Client: My target is an Aspergillus protein containing a nitroreductase domain. Its sequence is: MSTANTDTLIELAKGRRTIYKLGKNSPVPDSKIEELVNTAILHVPSAFNTQSTRLVVLLHAEHEKLWDTVIDTFMELVKSGAVPEQIWKNQTLPKLQGMKNGVGTILFYEDPAHIAPFSEKFATYKDHFQSWAEHSNAMHQYFLWTALESLGFGANLQHYNPLIDAPVAKKWDIPTDWRLIAQLVFGGREGEPGEKTQKPVEERVKIFGKA

My starting design is a 68-residue minibinder: GEDLLDEYFALVRQFKKSNNPKEEERLIKKIKKVIKKAGMTIKQAIKLAKYFFEDKGKFERFEKLLKQ

In silico complex, binder last:
């Protein structure tokens, strides 16, 4: 078959970078975002085909409500004395306001109900199913991040779980036994990626049997 | 883009996942540096970290090492 598909995949992998500066301008209609999300949930694999990953997609006004919820959560942590006010004012709040400036957020969850039957059936592998579910969740994250940026979005990955889990679940009626893994924030690309260096490939890759 | 709380959270998560006592001690040293840099007290750091632990024994070990 043609190597053109492989060359495209390689270029997309090279091009996917963390972009923190986001805006409201979407390069595509919302239906294109839905298409990518449906593609991920149908085609990203899972060990034993458990299909335990759950996606909640919050766009526009719902995305803004999410980041207001995160801000409110951190304000409670400041009020309770767990987070210093100086860090909040100078670092965290500006960062959260920047996330709110985007177009949308994909919330990545795992549903343990779809792992439990496999853990019972294959008890020897019990401790592995959680790890394998997290591997699959990460594959969904990578796919969607790469796909969104291929359309012209900027995006970044956040981990405000488990701090935000309860208020987020309440606001969008998300099952409380779903485990929040990550938040992929995306929007109009308004900045450049930071500099990136690579450790030597020969320290990280070993090939045996090469002709 | 990364802030000091993000750095703290990442280190706490690494501690939570570790089963190696030497790695745990190394992580605690890094955590103490971030706590100091962020202007957090040990009590504040413990209060915030509690959200991340499901295993009472692992949290108690984190707390013990942090207070040393």
């Amino acid at each position: 078959m043609s190597t053109a598909n492989t060359d495209t995949l390689i270029e997309l992998a090279k091009g996917r970078r963390t972009i923190y500066k986001l805006g409201k301008n979407s390069p595509v209609p919302d239906s294109k975002i839905e298409e990518l999300v449906n593609t991920a949930i149908l085609h990203v694999p899972s060990a034993f085909n458990t299909q335990s990953t759950r996606l909640v997609v919050l766009l526009h006004a719902e995305h803004e409500k999410l980041w207001d919820t995160v801000i409110d959560t951190f304000m409670e942590l400041v009020k309770s004395g767990a987070v210093p006010e100086q860090i909040w004012k100078n670092q965290t709040l500006p960062k959260l306001q920047g996330m709110k400036n985007g177009v949308g957020t994909i919330l990545f969850y795992e549903d343990p109900a779809h792992i439990a039957p496999f853990s019972e059936k294959f008890a020897t592998y019990k401790d592995h199913f959680q790890s394998w579910a997290e591997h699959s969740n990460a594959m969904h994250q990578y796919f969607l991040w790469t796909a969104l940026e291929s359309l012209g979005f900027g995006a970044n990955l956040q981990h405000y779980n488990p701090l935000i889990d309860a208020p987020v679940a309440k606001k969008w009626d998300i099952p409380t036994d779903w485990r929040l893994i990550a938040q992929l924030v995306f929007g109009g690309r308004e900045g450049e990626p930071g500099e990136k260096t690579q450790k030597p490939v020969e320290e990280r890759v070993k090939i045996f049997g090469k002709a | 883009g990364e802030d000091l709380l993000d750095e703290y959270f990442a280190l706490v998560r690494q501690f939570k996942k570790s089963n190696n006592p030497k790695e745990e001690e190394r992580l605690i040293k890094k955590i103490k540096k971030v706590i100091k840099k962020a202007g957090m007290t040990i009590k504040q750091a413990i209060k915030l970290a509690k959200y991340f632990f499901e295993d009472k024994g692992k949290f108690e070990r984190f707390e013990k090492l942090l207070k040393q």

Where does it sit on the target?

Consultant: The site includes target helix residues F74, L77, I87, Q91, T92, K95 and L163, plus the loops G81 to P84 and H159 to P162. The binder faces it mainly with its first and third helices. All structures and binding changes here are computed predictions, not lab measurements. We compare each mutant with the baseline, the best design so far.

Client: Binder R13, in helix 1, hydrogen-bonds to the target backbone at H159 and N161. What does R13→Y do to affinity?

Consultant: It lowers predicted affinity. The tyrosine finds no stable contact, probably because its rigid ring cannot reach the backbone carbonyls as arginine's flexible, charged side chain does.

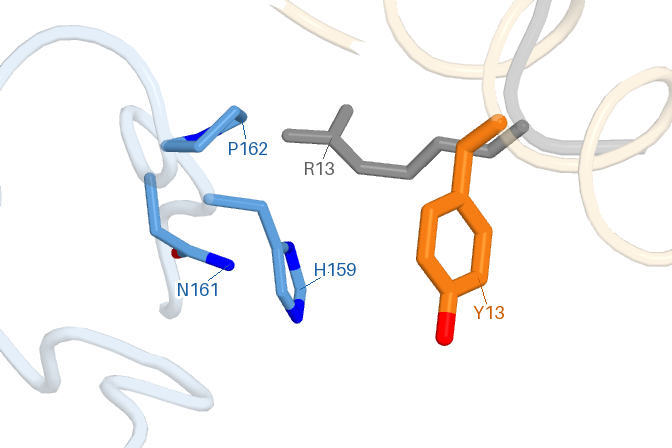
R13→Y beside target H159, N161 and P162, with the old side chain gray, the new one orange and target residues blue. Throughout, dashed lines are the polar contacts of just the one model drawn; the description keeps to bonds found in a majority of the models.

Client: Binder M40, in a loop, rests against target P84. If we introduce R13→S/M40→L, should we expect improvement?

Consultant: No, expect a decline. Leucine still meets P84, but serine loses the backbone bonds, and binder A38 leaves target I87. Losing arginine again is the likely cause, though the edits aren't separated.

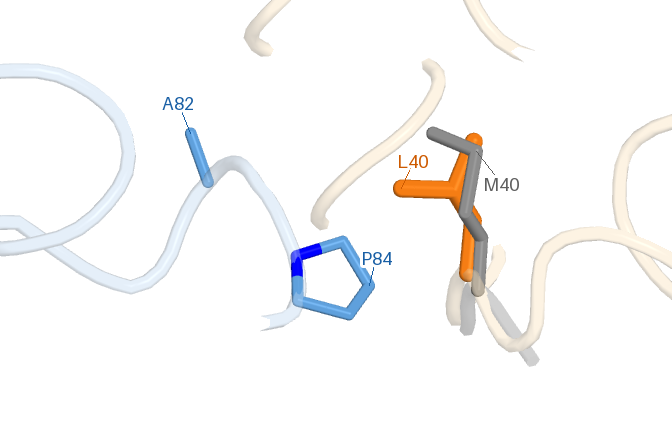
M40→L near target A82 and P84.

Client: Binder E2, in the opening loop, has no lasting target contact. Does E2→D weaken or strengthen binding?

Consultant: Neither; predicted binding is steady. Aspartate gains a hydrogen bond to target Y20 and a salt bridge with target K95, but such bonds at a flexible end may barely repay the loss of surrounding water. The baseline stays.

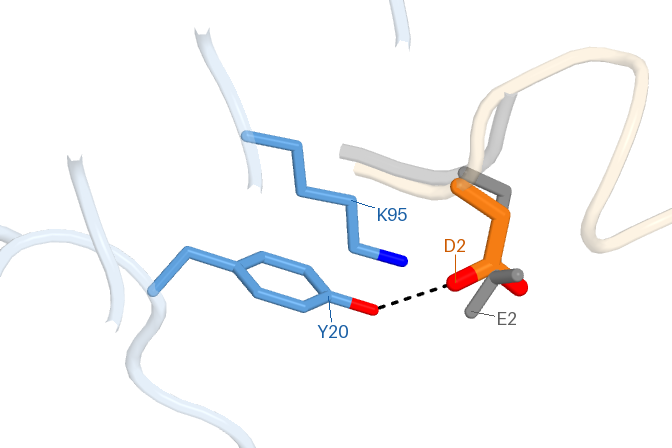
E2→D with target Y20 and K95.

Client: Next door, binder D3 hydrogen-bonds to target T92. Could D3→Y weaken the interaction?

Consultant: Unlikely; it is predicted to strengthen it. Tyrosine gives up that bond and lies against target Q91 and K95, while binder D6 gains a hydrogen bond to target Y160. The ring probably suits the carbon stretches of those long polar side chains. D3→Y joins the baseline.

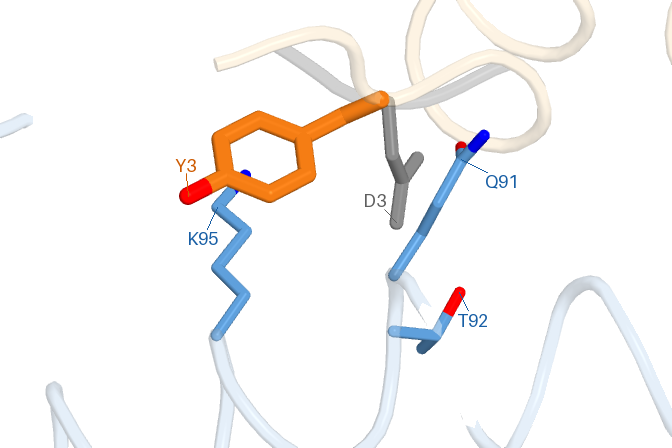
D3→Y with target Q91, T92 and K95.

Client: Binder L4, in helix 1, touches target I87 and Q91. Binder L48, in helix 3, touches target L77 and V83. Imagine a version differing only by L4→F/L48→G. How does its affinity compare?

Consultant: Predicted affinity is far lower. Phenylalanine keeps only the position's backbone hydrogen bond to Q91, and glycine merely grazes target A82. Both leucines' nonpolar contacts vanish, and glycine may also loosen the helix, so either edit could contribute.

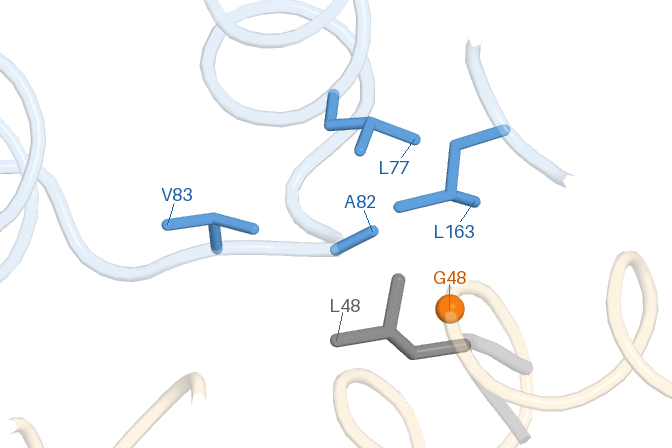
L48→G near target L77, A82, V83 and L163.

Client: Binder L5, in helix 1, nestles against target F74 and V83. Would ordering L5→E give me a better binder?

Consultant: No, the prediction is a much worse one. Glutamate bonds to target T92 instead, and binder Y3, D6 and Q44 each lose a contact. A charge is probably a poor replacement for leucine on this greasy patch.

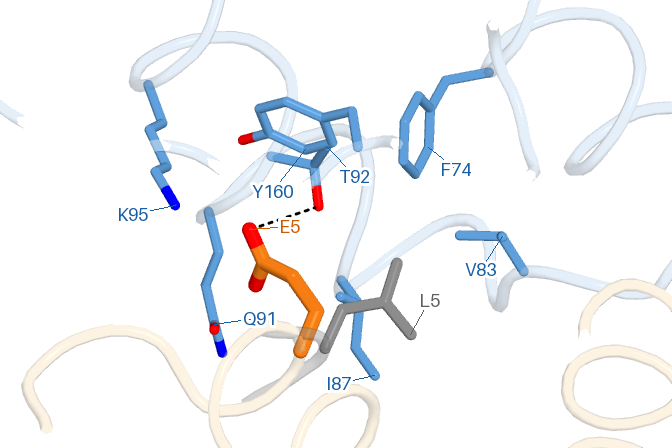
L5→E amid target F74, V83, I87, T92 and K95.

Client: Take those same leucine contacts and the arginine's backbone bonds. What does L5→F/R13→K do to affinity?

Consultant: It lowers it sharply in the prediction. Lysine preserves the bonds to target H159 and N161. Phenylalanine meets target V83, P84 and I87 but misses F74, and binder L48 loses target L77. I suspect the ring fits poorly, although lysine may share the blame.

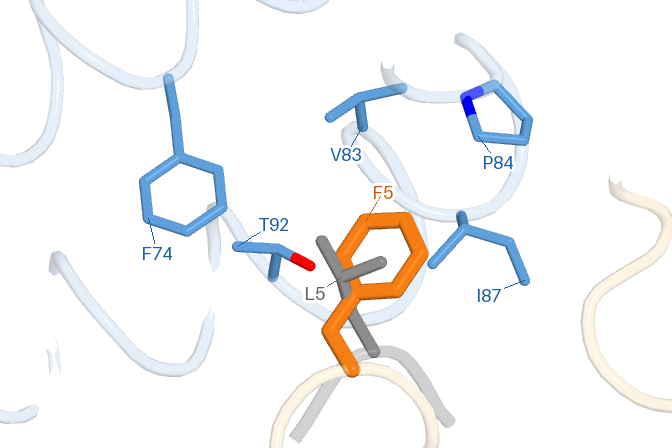
L5→F with target F74, V83, P84 and I87.

Client: Binder D6, in helix 1, forms a salt bridge with target K95 and bonds to Y160, while binder L48 covers target L77 and V83. Should we expect D6→F/L48→A to improve things?

Consultant: No, expect a steep decline. The prediction can't place this mutant reliably, so its contacts are unknown. Removing a charge pair while shrinking a nonpolar side chain plausibly hurts on both counts.

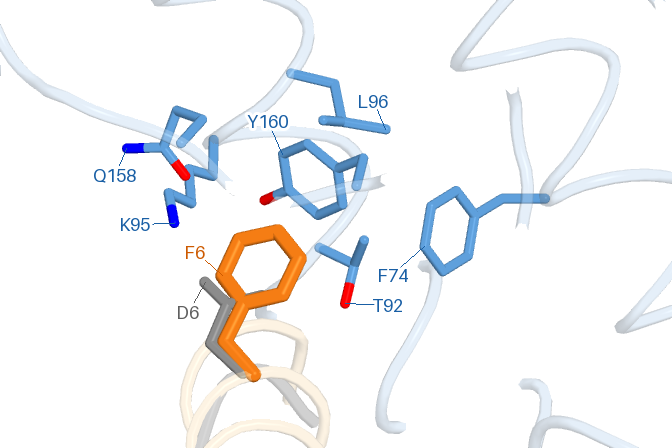
D6→F, laid onto the earlier design's pose, near target F74, K95 and Y160.

Client: Back to binder L4, which leans on target I87 and Q91. Does L4→E weaken or strengthen binding?

Consultant: It weakens predicted binding. Glutamate keeps the backbone bond to Q91 and adds a side-chain one, but loses the nonpolar contacts, and binder D6 lets go of target Y160. Covering I87 seems worth more than an extra hydrogen bond.

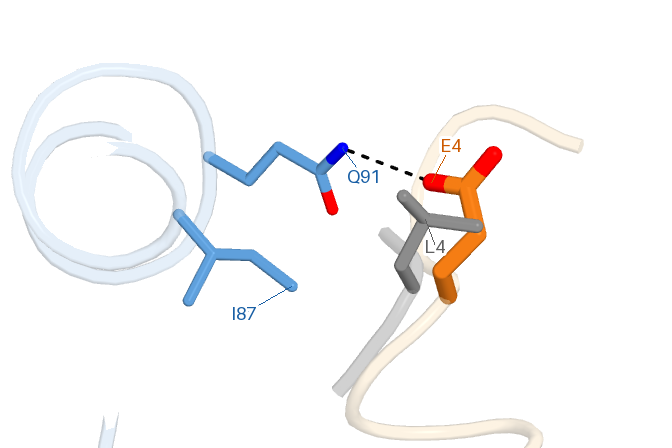
L4→E with target I87 and Q91.

Client: Binder Y3 lies along target Q91 and K95, and binder L5 against target F74 and V83. Could Y3→F/L5→Y weaken the interaction?

Consultant: Yes, it likely weakens it greatly. Phenylalanine retains the contacts at position 3, but the new tyrosine meets target V83 and I87 without F74. Binder F9 loses F74 too, and new contacts elsewhere don't compensate. A ring at position 5 is again my suspect, though it isn't isolated.

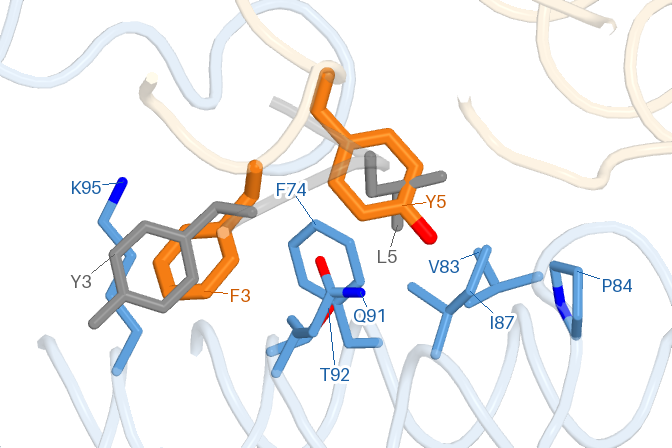
Y3→F/L5→Y with target F74, V83, I87, Q91 and K95.

Client: Binder F9, in helix 1, touches target L163 and shares target F74 with binder L5. How would affinity compare with L5→R/F9→Q?

Consultant: It is predicted to be far lower, and no dependable bound arrangement emerges. Two polar side chains probably leave the nonpolar surface around F74 without a partner, but I can't divide the loss between them.

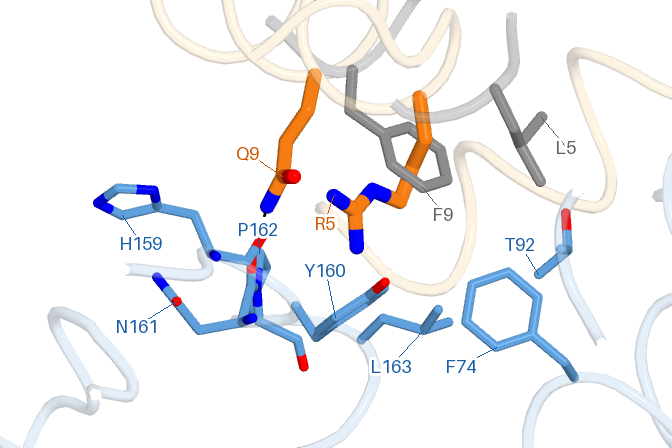
L5→R/F9→Q near target F74, Y160, P162 and L163.

Client: Binder K47, in helix 3, bonds to the backbone of target S80 and touches A82. Binder F53, in a loop, makes no consistent target contact. Would ordering K47→M/F53→I give me a better binder?

Consultant: Yes, a better one by prediction. Methionine drops the hydrogen bond but stays on A82, isoleucine remains off the target, and binder Q44 gains contact with target P84. An uncharged chain may suit this loop, or isoleucine may act within the binder; the contacts don't settle it. Both edits join the baseline.

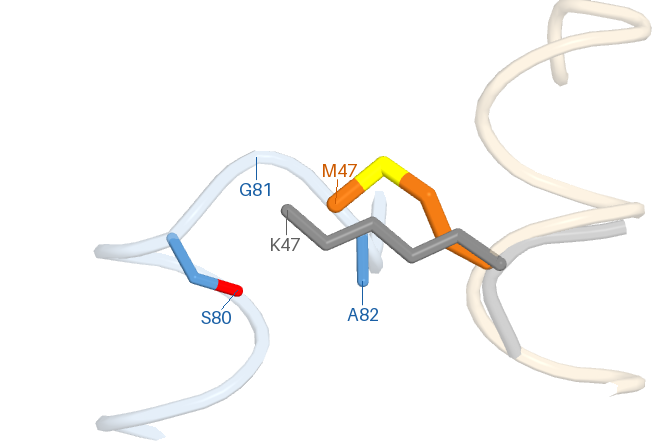
K47→M beside target S80, G81 and A82.

Client: In this baseline, binder E2 just brushes target Q91. What does E2→P do to affinity?

Consultant: Nothing meaningful; predicted affinity holds steady. Proline brushes Q91 just as lightly, and its rigidity is probably harmless ahead of the helix. We keep E2.

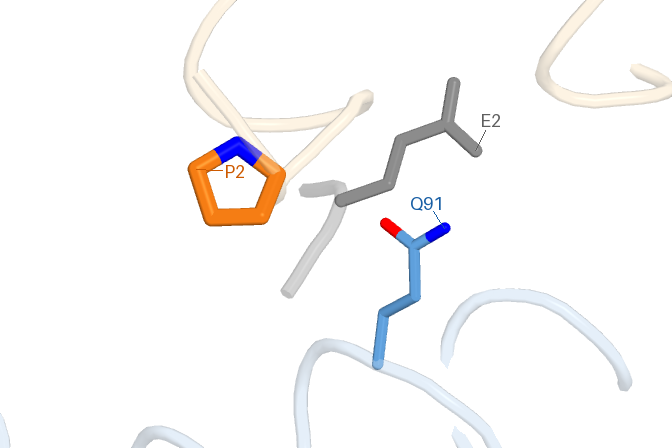
E2→P near target Q91.

Client: Binder D6 pairs with target K95, and both bonds to and rests on target Y160. If we introduce D6→I, should we expect improvement?

Consultant: No, expect a large decline. Isoleucine still touches Y160, but the salt bridge and hydrogen bond are gone. Since this edit stands alone, it suggests that the carboxylate matters and nonpolar contact can't replace it.

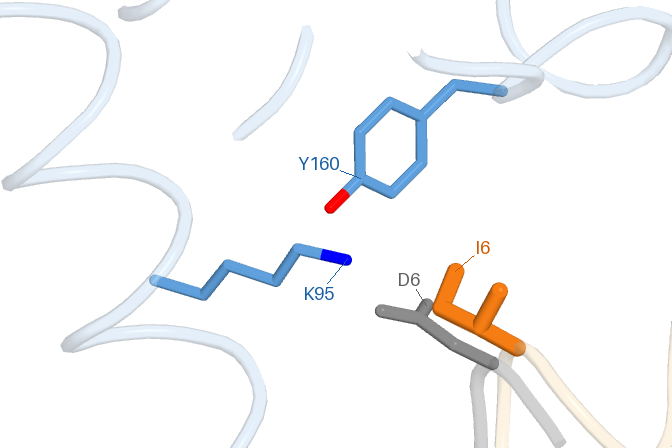
D6→I with target K95 and Y160.

Client: Binder Y51, in helix 3, sits against target L77 and L163. Does Y51→L weaken or strengthen binding?

Consultant: Neither, according to the prediction. Leucine keeps L163 and gives up L77, which binder L48 also covers, perhaps making that contact dispensable. The baseline keeps Y51.

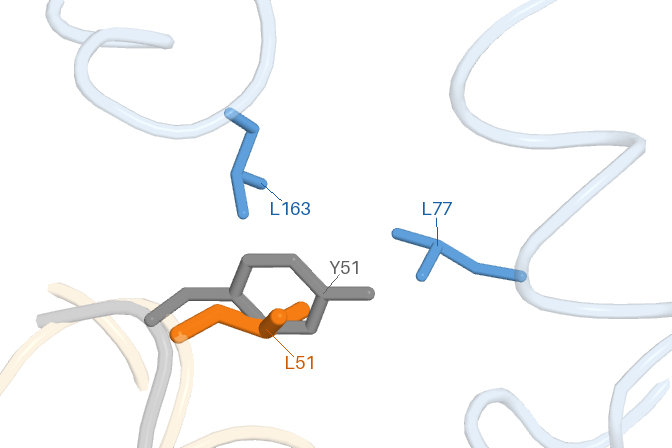
Y51→L with target L77 and L163.

Client: Its neighbor, binder F52, presses on target P162 and L163. Could F52→I weaken the interaction?

Consultant: Yes, it likely weakens it. Isoleucine only skims P162 and loses L163, and binder D6 no longer rests on target Y160. The shorter, branched side chain probably lacks the ring's reach and flat face.

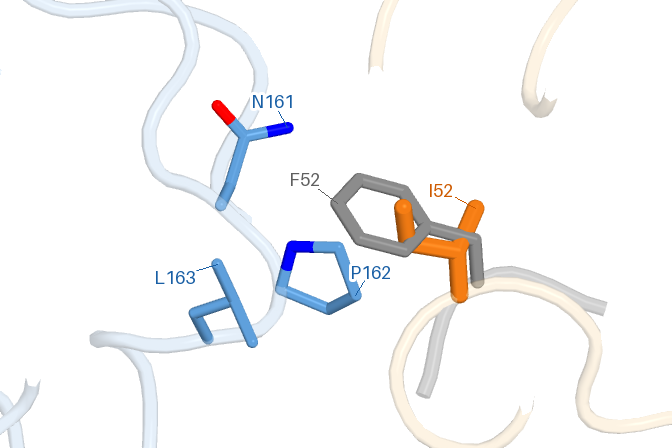
F52→I near target N161, P162 and L163.

Client: Binder E2 still makes only that glancing contact with target Q91. Imagine E2→M as the sole difference. How does affinity compare?

Consultant: Predicted affinity is comparable. Methionine hardly meets Q91 either, although binder L4 gains contact with it. Position 2 seems too peripheral for its chemistry to matter, so the baseline stays.

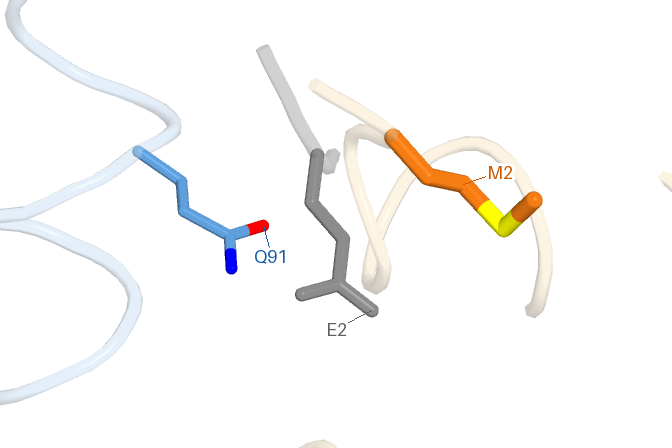
E2→M near target Q91.

Client: Which design comes out best overall?

Consultant: The one carrying D3→Y/K47→M/F53→I. It is predicted to bind better than the start, and its interface is modelled with confidence. Its sequence is: GEYLLDEYFALVRQFKKSNNPKEEERLIKKIKKVIKKAGMTIKQAIMLAKYFIEDKGKFERFEKLLKQ

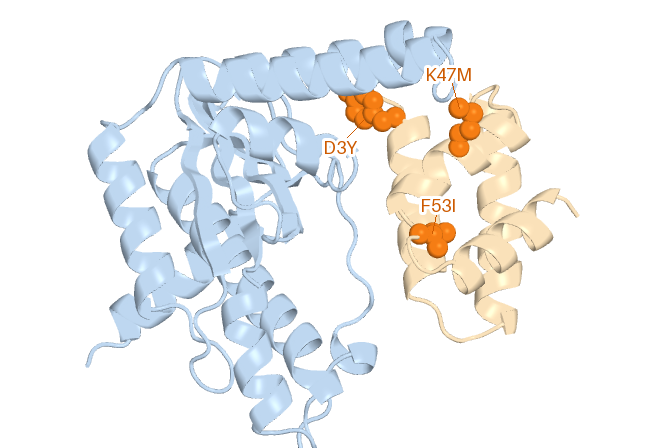
The whole final complex, with the target pale blue, the binder pale orange and side chains that differ from the start as orange spheres.

Client: So what does this target want from a binder?

Consultant: The predictions favor a fitted nonpolar center with specific polar contacts beside it. Keep binder L4 on target I87, L5 on target F74 and V83, and the F52 ring on target P162 and L163. Binder F9 and L48 appear to belong to that center, though they change only alongside other edits. For polar contacts, keep an acid at binder position 6 for target K95 and Y160, and arginine at 13 for the target backbone at H159 and N161.

They also favor tyrosine at binder position 3, against target Q91 and K95, and M47 with I53 as a pair. Position 2 is tolerant, and 51 accepts leucine. Avoid acids at 4 or 5, nonpolar replacements at 6, and side chains at 13 that miss the target backbone. Be wary of rings at 5 and of shrinking 48 or 52.